The target was an Rrf2 family transcriptional regulator from Spirochaetes bacterium RBG_16_67_19.

Target sequence: MQFSVSIEYAIHGMIYLARAAGEKAVLLADIAAAIKVPKEYMRKIFQMLTRSGLITGRRGAGGGYRLARPAGELTLRQVVEAVEGSLPLYGCLHMRRHCELSLSCPVQKAFDAARQKMAEALQGTTIADLTREIAENRREHSWLKVTA

Starting binder sequence: GFRGDMEALMSIIRELKSEEDVEEHRKHAREMFREIREYGYGVSPALAEEYRVRVNRVLDEAMARVQQ

Nothing here was measured in an assay: all structures and all effects on binding are a model's predictions.

## Variant 1: F2W/A8E/H28Y

The binder mutations F2W/A8E/H28Y were predicted to improve binding, making this variant the incumbent. The starting design could not be placed reliably on the target, but now all three new residues had partners. Binder W2 lay against target F3, their backbones hydrogen-bonded, and binder E8 formed a salt bridge with target K44. Binder Y28 nestled among target Y9, P38 and Y41, hydrogen-bonding to the first. Any of the three mutations could have driven the gain.

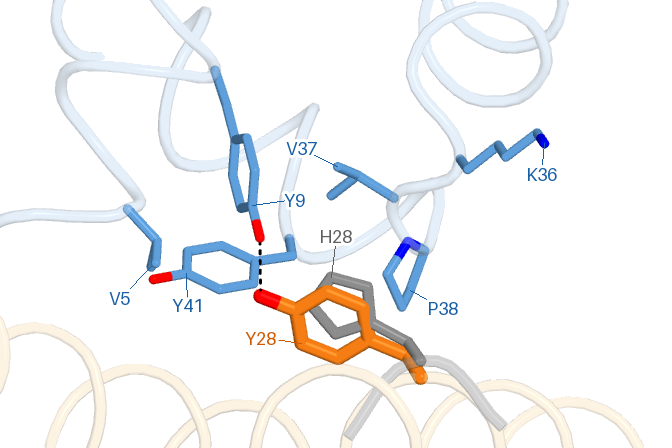
H28Y, with the old side chain in gray, the new one in orange, and target residues including Y9, P38 and Y41 in blue. These views use one predicted model apiece and draw its polar contacts as dashes; a bond that most other predictions lack is treated as absent in the text.

## Variant 2: W2Y/Y28M

W2Y/Y28M was predicted to impair binding and was discarded. Tyrosine at binder position 2 kept both interactions with target F3. Methionine at position 28 still touched target Y9, P38 and Y41, but made no hydrogen bond there. That missing bond was a plausible cost, although the smaller ring at position 2 may also have mattered.

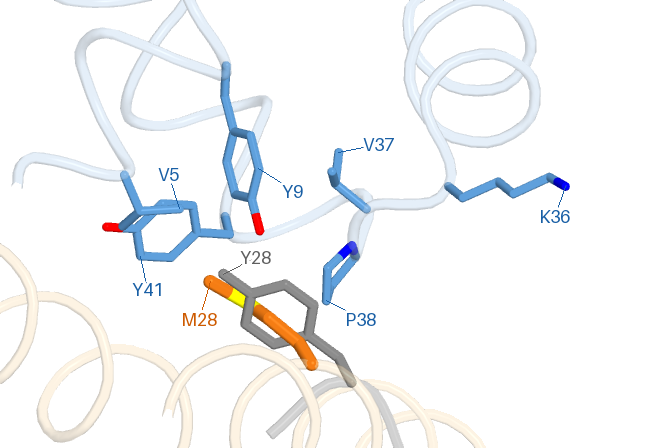
Y28M beside target Y9, P38 and Y41.

## Variant 3: G1L/D5V

With G1L/D5V, predicted binding was severely impaired, and no reliable complex emerged. In the incumbent, binder G1 made a backbone hydrogen bond to target E84, while binder D5 hydrogen-bonded to target S4 and S6 and to the backbone of target V5 and S6. Those residues lie at the start of a helix, where exposed amide groups suit a carboxylate. Valine's side chain cannot accept such bonds, which probably contributed.

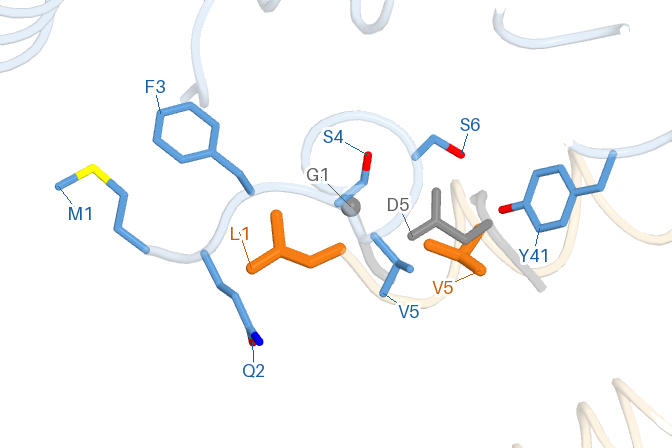
D5V and G1L near target Q2, F3, S4, V5 and S6.

## Variant 4: G1I/D5S/Y28D

G1I/D5S/Y28D was predicted to impair binding greatly, leaving the binder's placement uncertain. Serine is polar, but it is shorter than aspartate and uncharged, so it may not have sustained the network around target S4 and S6. Y28D also replaced a well-surrounded ring with a small charged group, another likely cost.

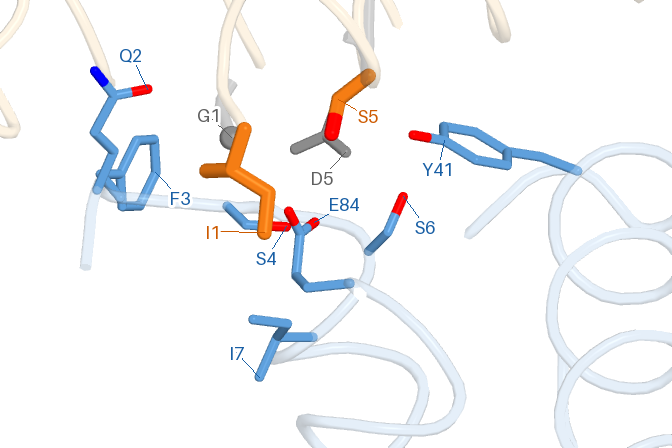
D5S and G1I near target S4, S6 and E84, with the variant laid onto the earlier design's pose.

## Variant 5: G1S/E8L

G1S/E8L was predicted to improve binding, and both mutations were carried forward. Binder S1 retained the backbone bond to target E84 and added contact with target Q2. At position 8, in the binder's first helix, leucine gave up the salt bridge but rested against target Y41, K44 and M48. A ring, a lysine's hydrocarbon stem and a methionine make a largely nonpolar surface, which may have suited leucine better than glutamate.

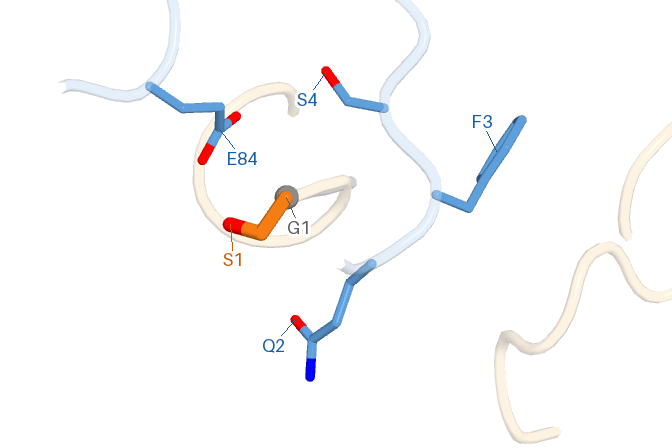
G1S alongside target Q2, F3, S4 and E84.

## Variant 6: D5P/Y28F/I36T

A large impairment of binding was predicted for D5P/Y28F/I36T, which yielded no trustworthy arrangement of the two chains. Proline removed the carboxylate facing target S4 and S6, and phenylalanine lacked the hydroxyl for bonding to target Y9. Binder I36 had only grazed target F3. The lost polar groups were the obvious suspects, but their effects could not be separated.

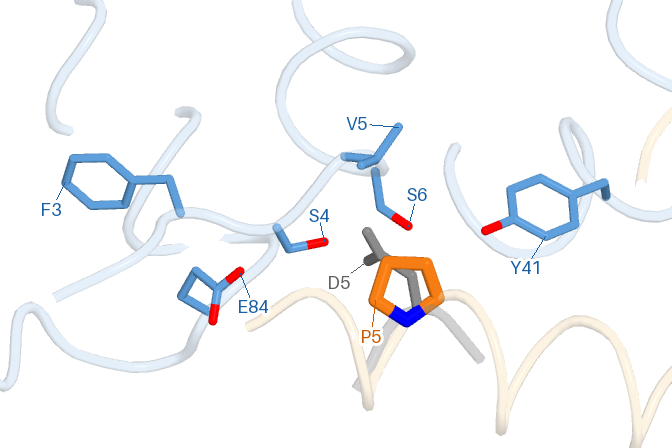
D5P opposite target S4, V5 and S6.

## Variant 7: S1G/W2F/E23R

S1G/W2F/E23R was predicted to impair binding, so the incumbent stayed. The backbone hydrogen bonds at binder positions 1 and 2 survived, but glycine lost contact with target Q2, and phenylalanine no longer leaned on target F3. Binder position 23 had no lasting partner either way. This suggested that side-chain packing at the binder's N-terminus added something beyond the backbone bonds.

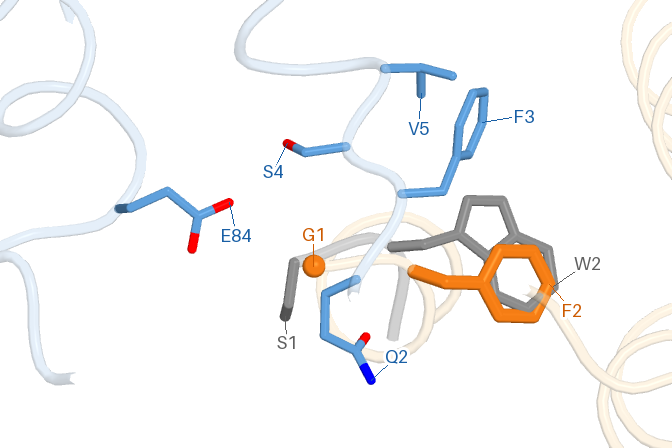
S1G and W2F near target Q2, F3 and E84.

## Variant 8: H25F

The single mutation H25F was predicted to improve binding and joined the incumbent. In the binder's second helix, histidine had reached only target P38, whereas phenylalanine also met target E40 and Y41. With nothing else changed, the gain belonged to this mutation. The larger, less polar ring probably covered that patch more completely and cost less to remove from water.

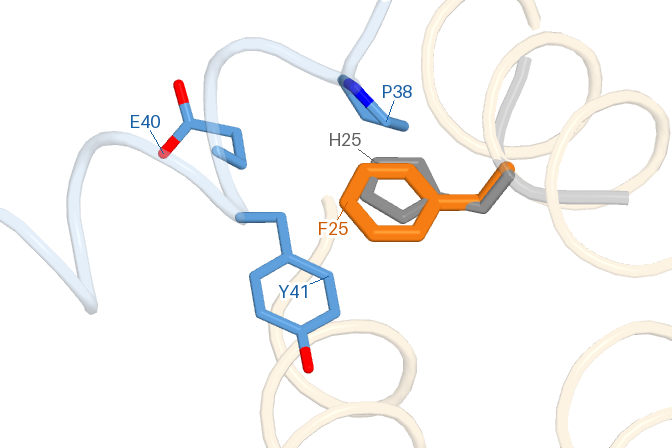
H25F facing target P38, E40 and Y41.

## Variant 9: W2F/F25H/I36T

Predicted binding was sharply impaired by W2F/F25H/I36T. Binder position 2 lost both its packing and its backbone bond with target F3, and position 36 lost its faint contact with the same residue. Histidine at binder position 25 fell short of target Y41. Undoing the previous gain while loosening the hold on target F3 apparently weakened two parts of the interface at once.

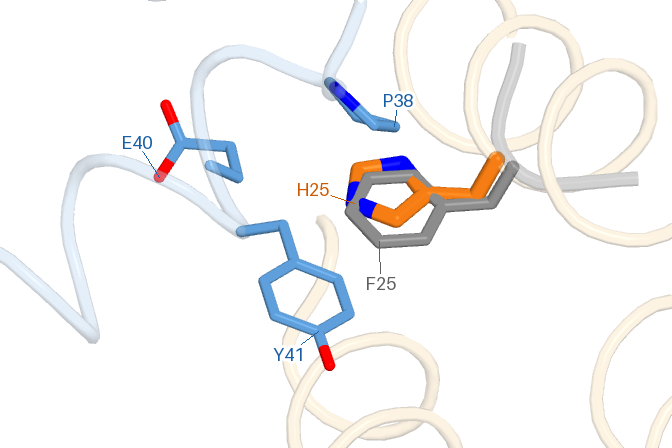
F25H beside target P38, E40 and Y41.

## Variant 10: W2R/D5T/F25K

W2R/D5T/F25K was predicted to impair binding heavily, and the binder found no dependable position. Flexible, positively charged side chains replaced the rings that had covered target F3 and the patch around target P38. Threonine also removed the carboxylate near target S6. Each change could have been damaging, but the uncertain structure offered no way to choose among them.

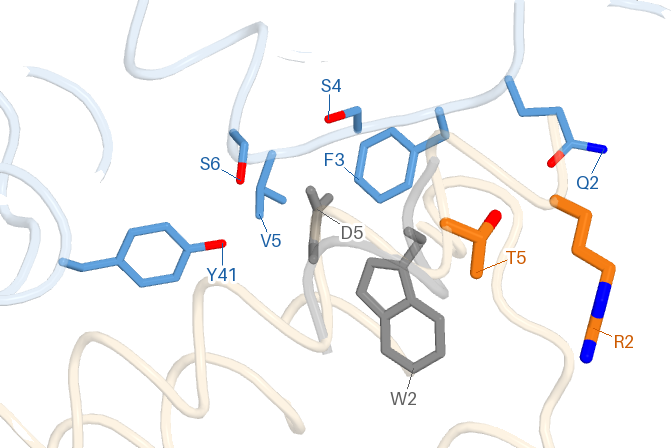
D5T and W2R near target F3, S4, V5 and S6, with the variant superimposed on the earlier design's pose.

## Variant 11: Y28H/M32Q/Y41H

For Y28H/M32Q/Y41H, the prediction was impaired binding. Binder H28 kept the tyrosine's neighbors but lost its hydrogen bond to target Y9, which bonded to binder Q32 instead. The binder's own Y41, a loop residue, had touched target F3, and histidine there did not. The replacement bond seemingly could not make up for the two tyrosines.

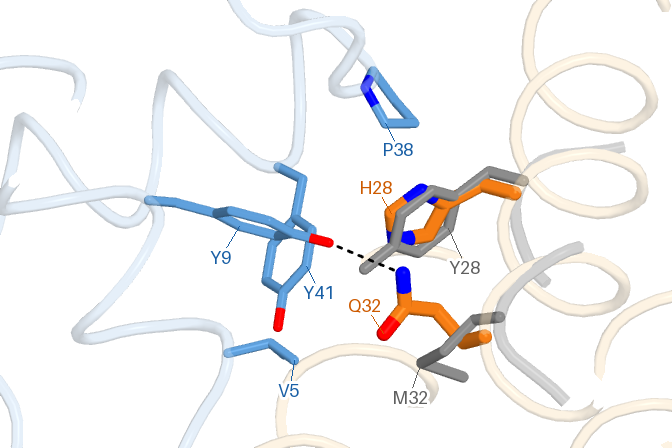
Y28H and M32Q with target V5, Y9, P38 and Y41.

## Variant 12: L16F/Y28W/Y41E

L16F/Y28W/Y41E was predicted to impair binding strongly. Binder F16 still contacted target E40, but binder W28 occupied its site without bonding to target Y9, and binder E41 scarcely reached target F3. Unchanged binder residues L8, E24 and F25 each lost a contact too, suggesting that the bulkier rings had disturbed the wider fit.

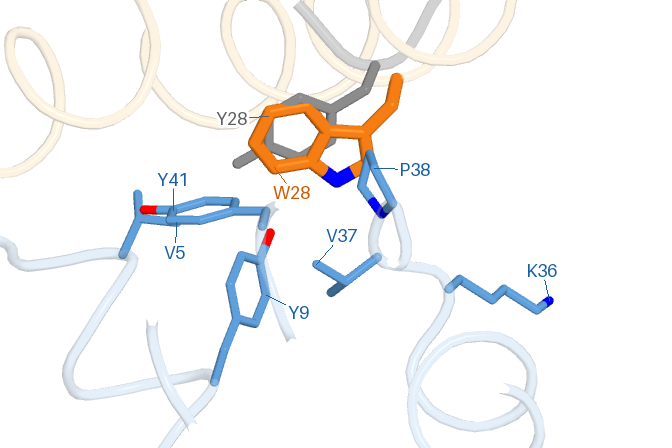
Y28W among target Y9, P38 and Y41.

## Variant 13: L8H/F25L/V43P

L8H/F25L/V43P greatly impaired predicted binding. Binder H8 kept target M48 but lost target Y41, while binder L25 retained only target P38. Binder P43 lost valine's light touch on target F3, and binder W2 and Y41 stopped packing there as well. Poorer coverage of both target aromatics was a likely explanation.

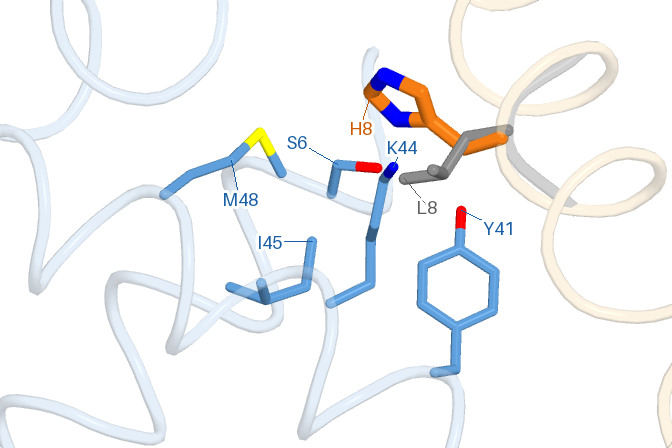
L8H next to target Y41, K44 and M48.

## Variant 14: I12L

I12L was predicted to leave binding essentially unchanged and was not adopted. Isoleucine, in the binder's first helix, had contacted target E40, Y41 and K44, and leucine kept the latter two. Binder L8 also parted from target M48. These lost contacts were apparently dispensable, or were offset by leucine's fit.

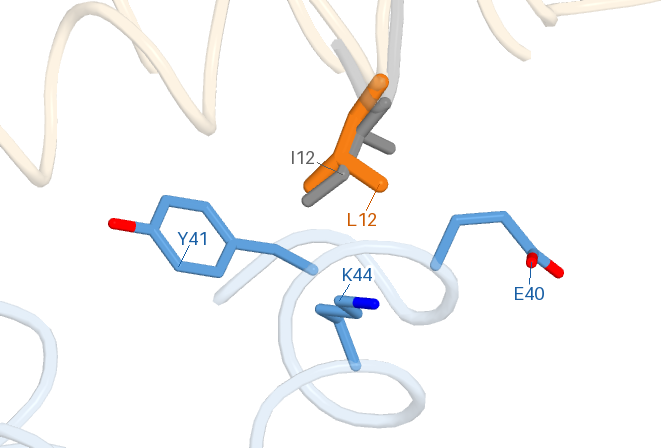
I12L facing target E40, Y41 and K44.

## Variant 15: M10I/I12L/E31R

Binding was predicted to improve with M10I/I12L/E31R, which became the incumbent. The contacts did little to explain it: binder I10 had no steady partner, binder L12 touched only target Y41, and binder R31 merely brushed target K36. Since I12L alone had been neutral, the other mutations presumably contributed, perhaps through the binder's own fold.

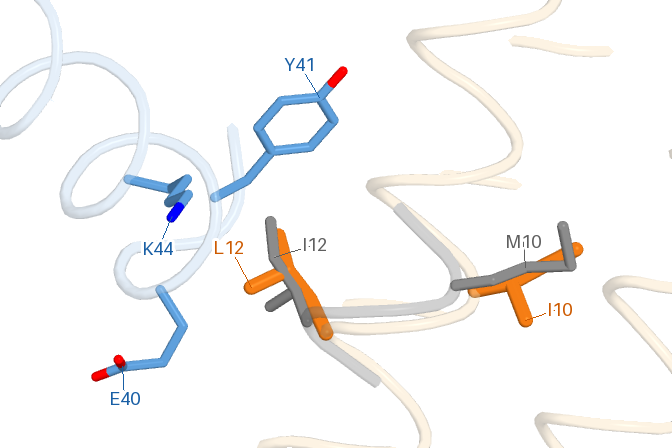
I12L and M10I, shown with target E40, Y41 and K44.

## Variant 16: L16K

L16K alone was predicted to impair binding severely. Leucine in this binder loop had rested against target E40, whereas lysine hardly touched it and formed no salt bridge despite the opposite charge. Binder F25 also lost target E40 and Y41, and binder D5 lost its bond to the backbone of target S6. The leucine may have supported the surrounding fit in a way a charged side chain could not.

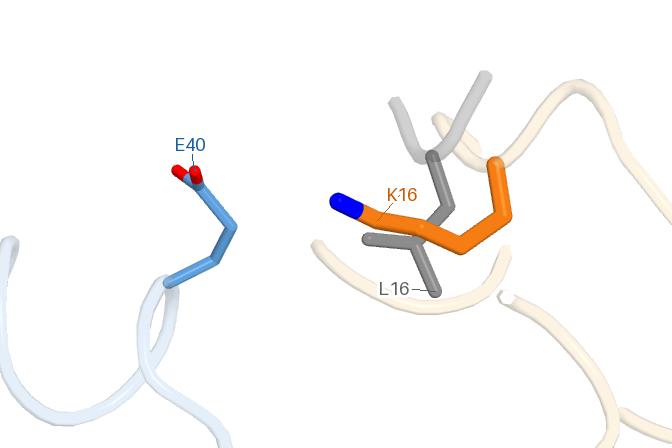
L16K beside target E40.

## Variant 17: L9M/F25L

L9M/F25L brought a large predicted impairment of binding. Binder position 9 lost its contact with target Y41, and position 25 lost both that tyrosine and target E40. Binder D21 came close to the like-charged target E40. A new salt bridge between binder E15 and target K44 evidently did not compensate.

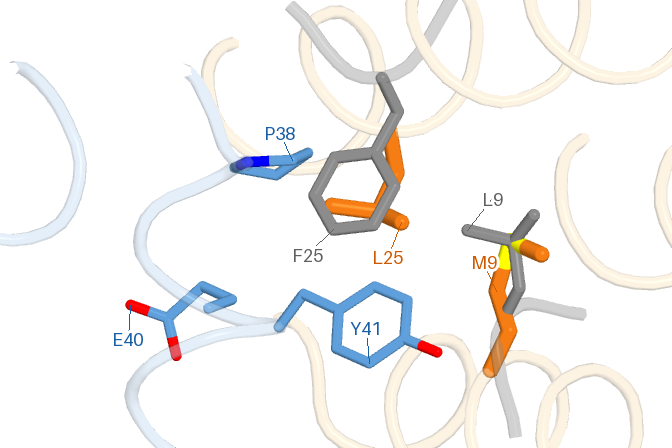
F25L and L9M near target P38, E40 and Y41.

## Variant 18: L12F

L12F was predicted to impair binding greatly, and the incumbent stood. The ring kept target Y41 and added target K44, which again paired with binder E15. However, binder D5 lost its bonds to target S6, binder S1 lost its bond to target E84, and binder D21 approached target E40. The extra bulk probably shifted the binder, gaining local contact at the expense of distant hydrogen bonds.

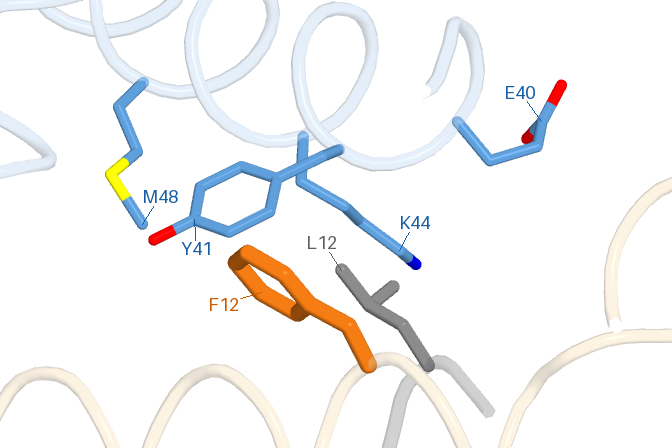
L12F opposite target E40, Y41, K44 and M48.

## The final design

Variant 15 was the best overall, with a confidently modelled interface and far better predicted binding than the start. It carried G1S/F2W/A8L/M10I/I12L/H25F/H28Y/E31R.

Final binder sequence: SWRGDMELLISLIRELKSEEDVEEFRKYARRMFREIREYGYGVSPALAEEYRVRVNRVLDEAMARVQQ

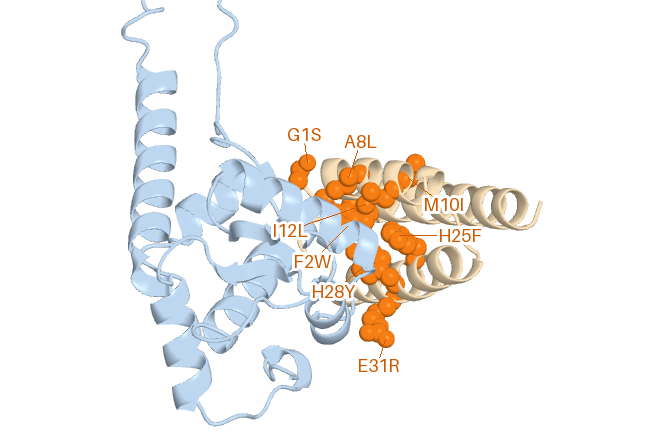
The whole final complex, with the target in pale blue, the binder in pale orange and side chains that differ from the start as orange spheres.

## What the predictions favored

Around target P38, E40 and Y41, the predictions favored a nonpolar binder surface of the appropriate size. Single mutations supported phenylalanine at binder position 25, leucine at 16, and leucine or isoleucine at 12. Combined mutations pointed to leucines at 8 and 9, and to tyrosine at 28, which offered both a ring and a hydrogen bond to target Y9.

At the target's N-terminus, they favored binder W2 against target F3, supported by binder I36, Y41 and V43, with binder D5 bonding to target S4, V5 and S6. Every variant that replaced this aspartate lacked a reliable placement, although none changed it alone.

The clearest things to avoid were lysine at binder position 16 and phenylalanine at 12. Variants replacing binder W2, F25 or Y28 were also consistently disfavored. An added contact or salt bridge did not rescue predicted binding when the packing on target Y41 or the hydrogen bonds to target S6 were disrupted.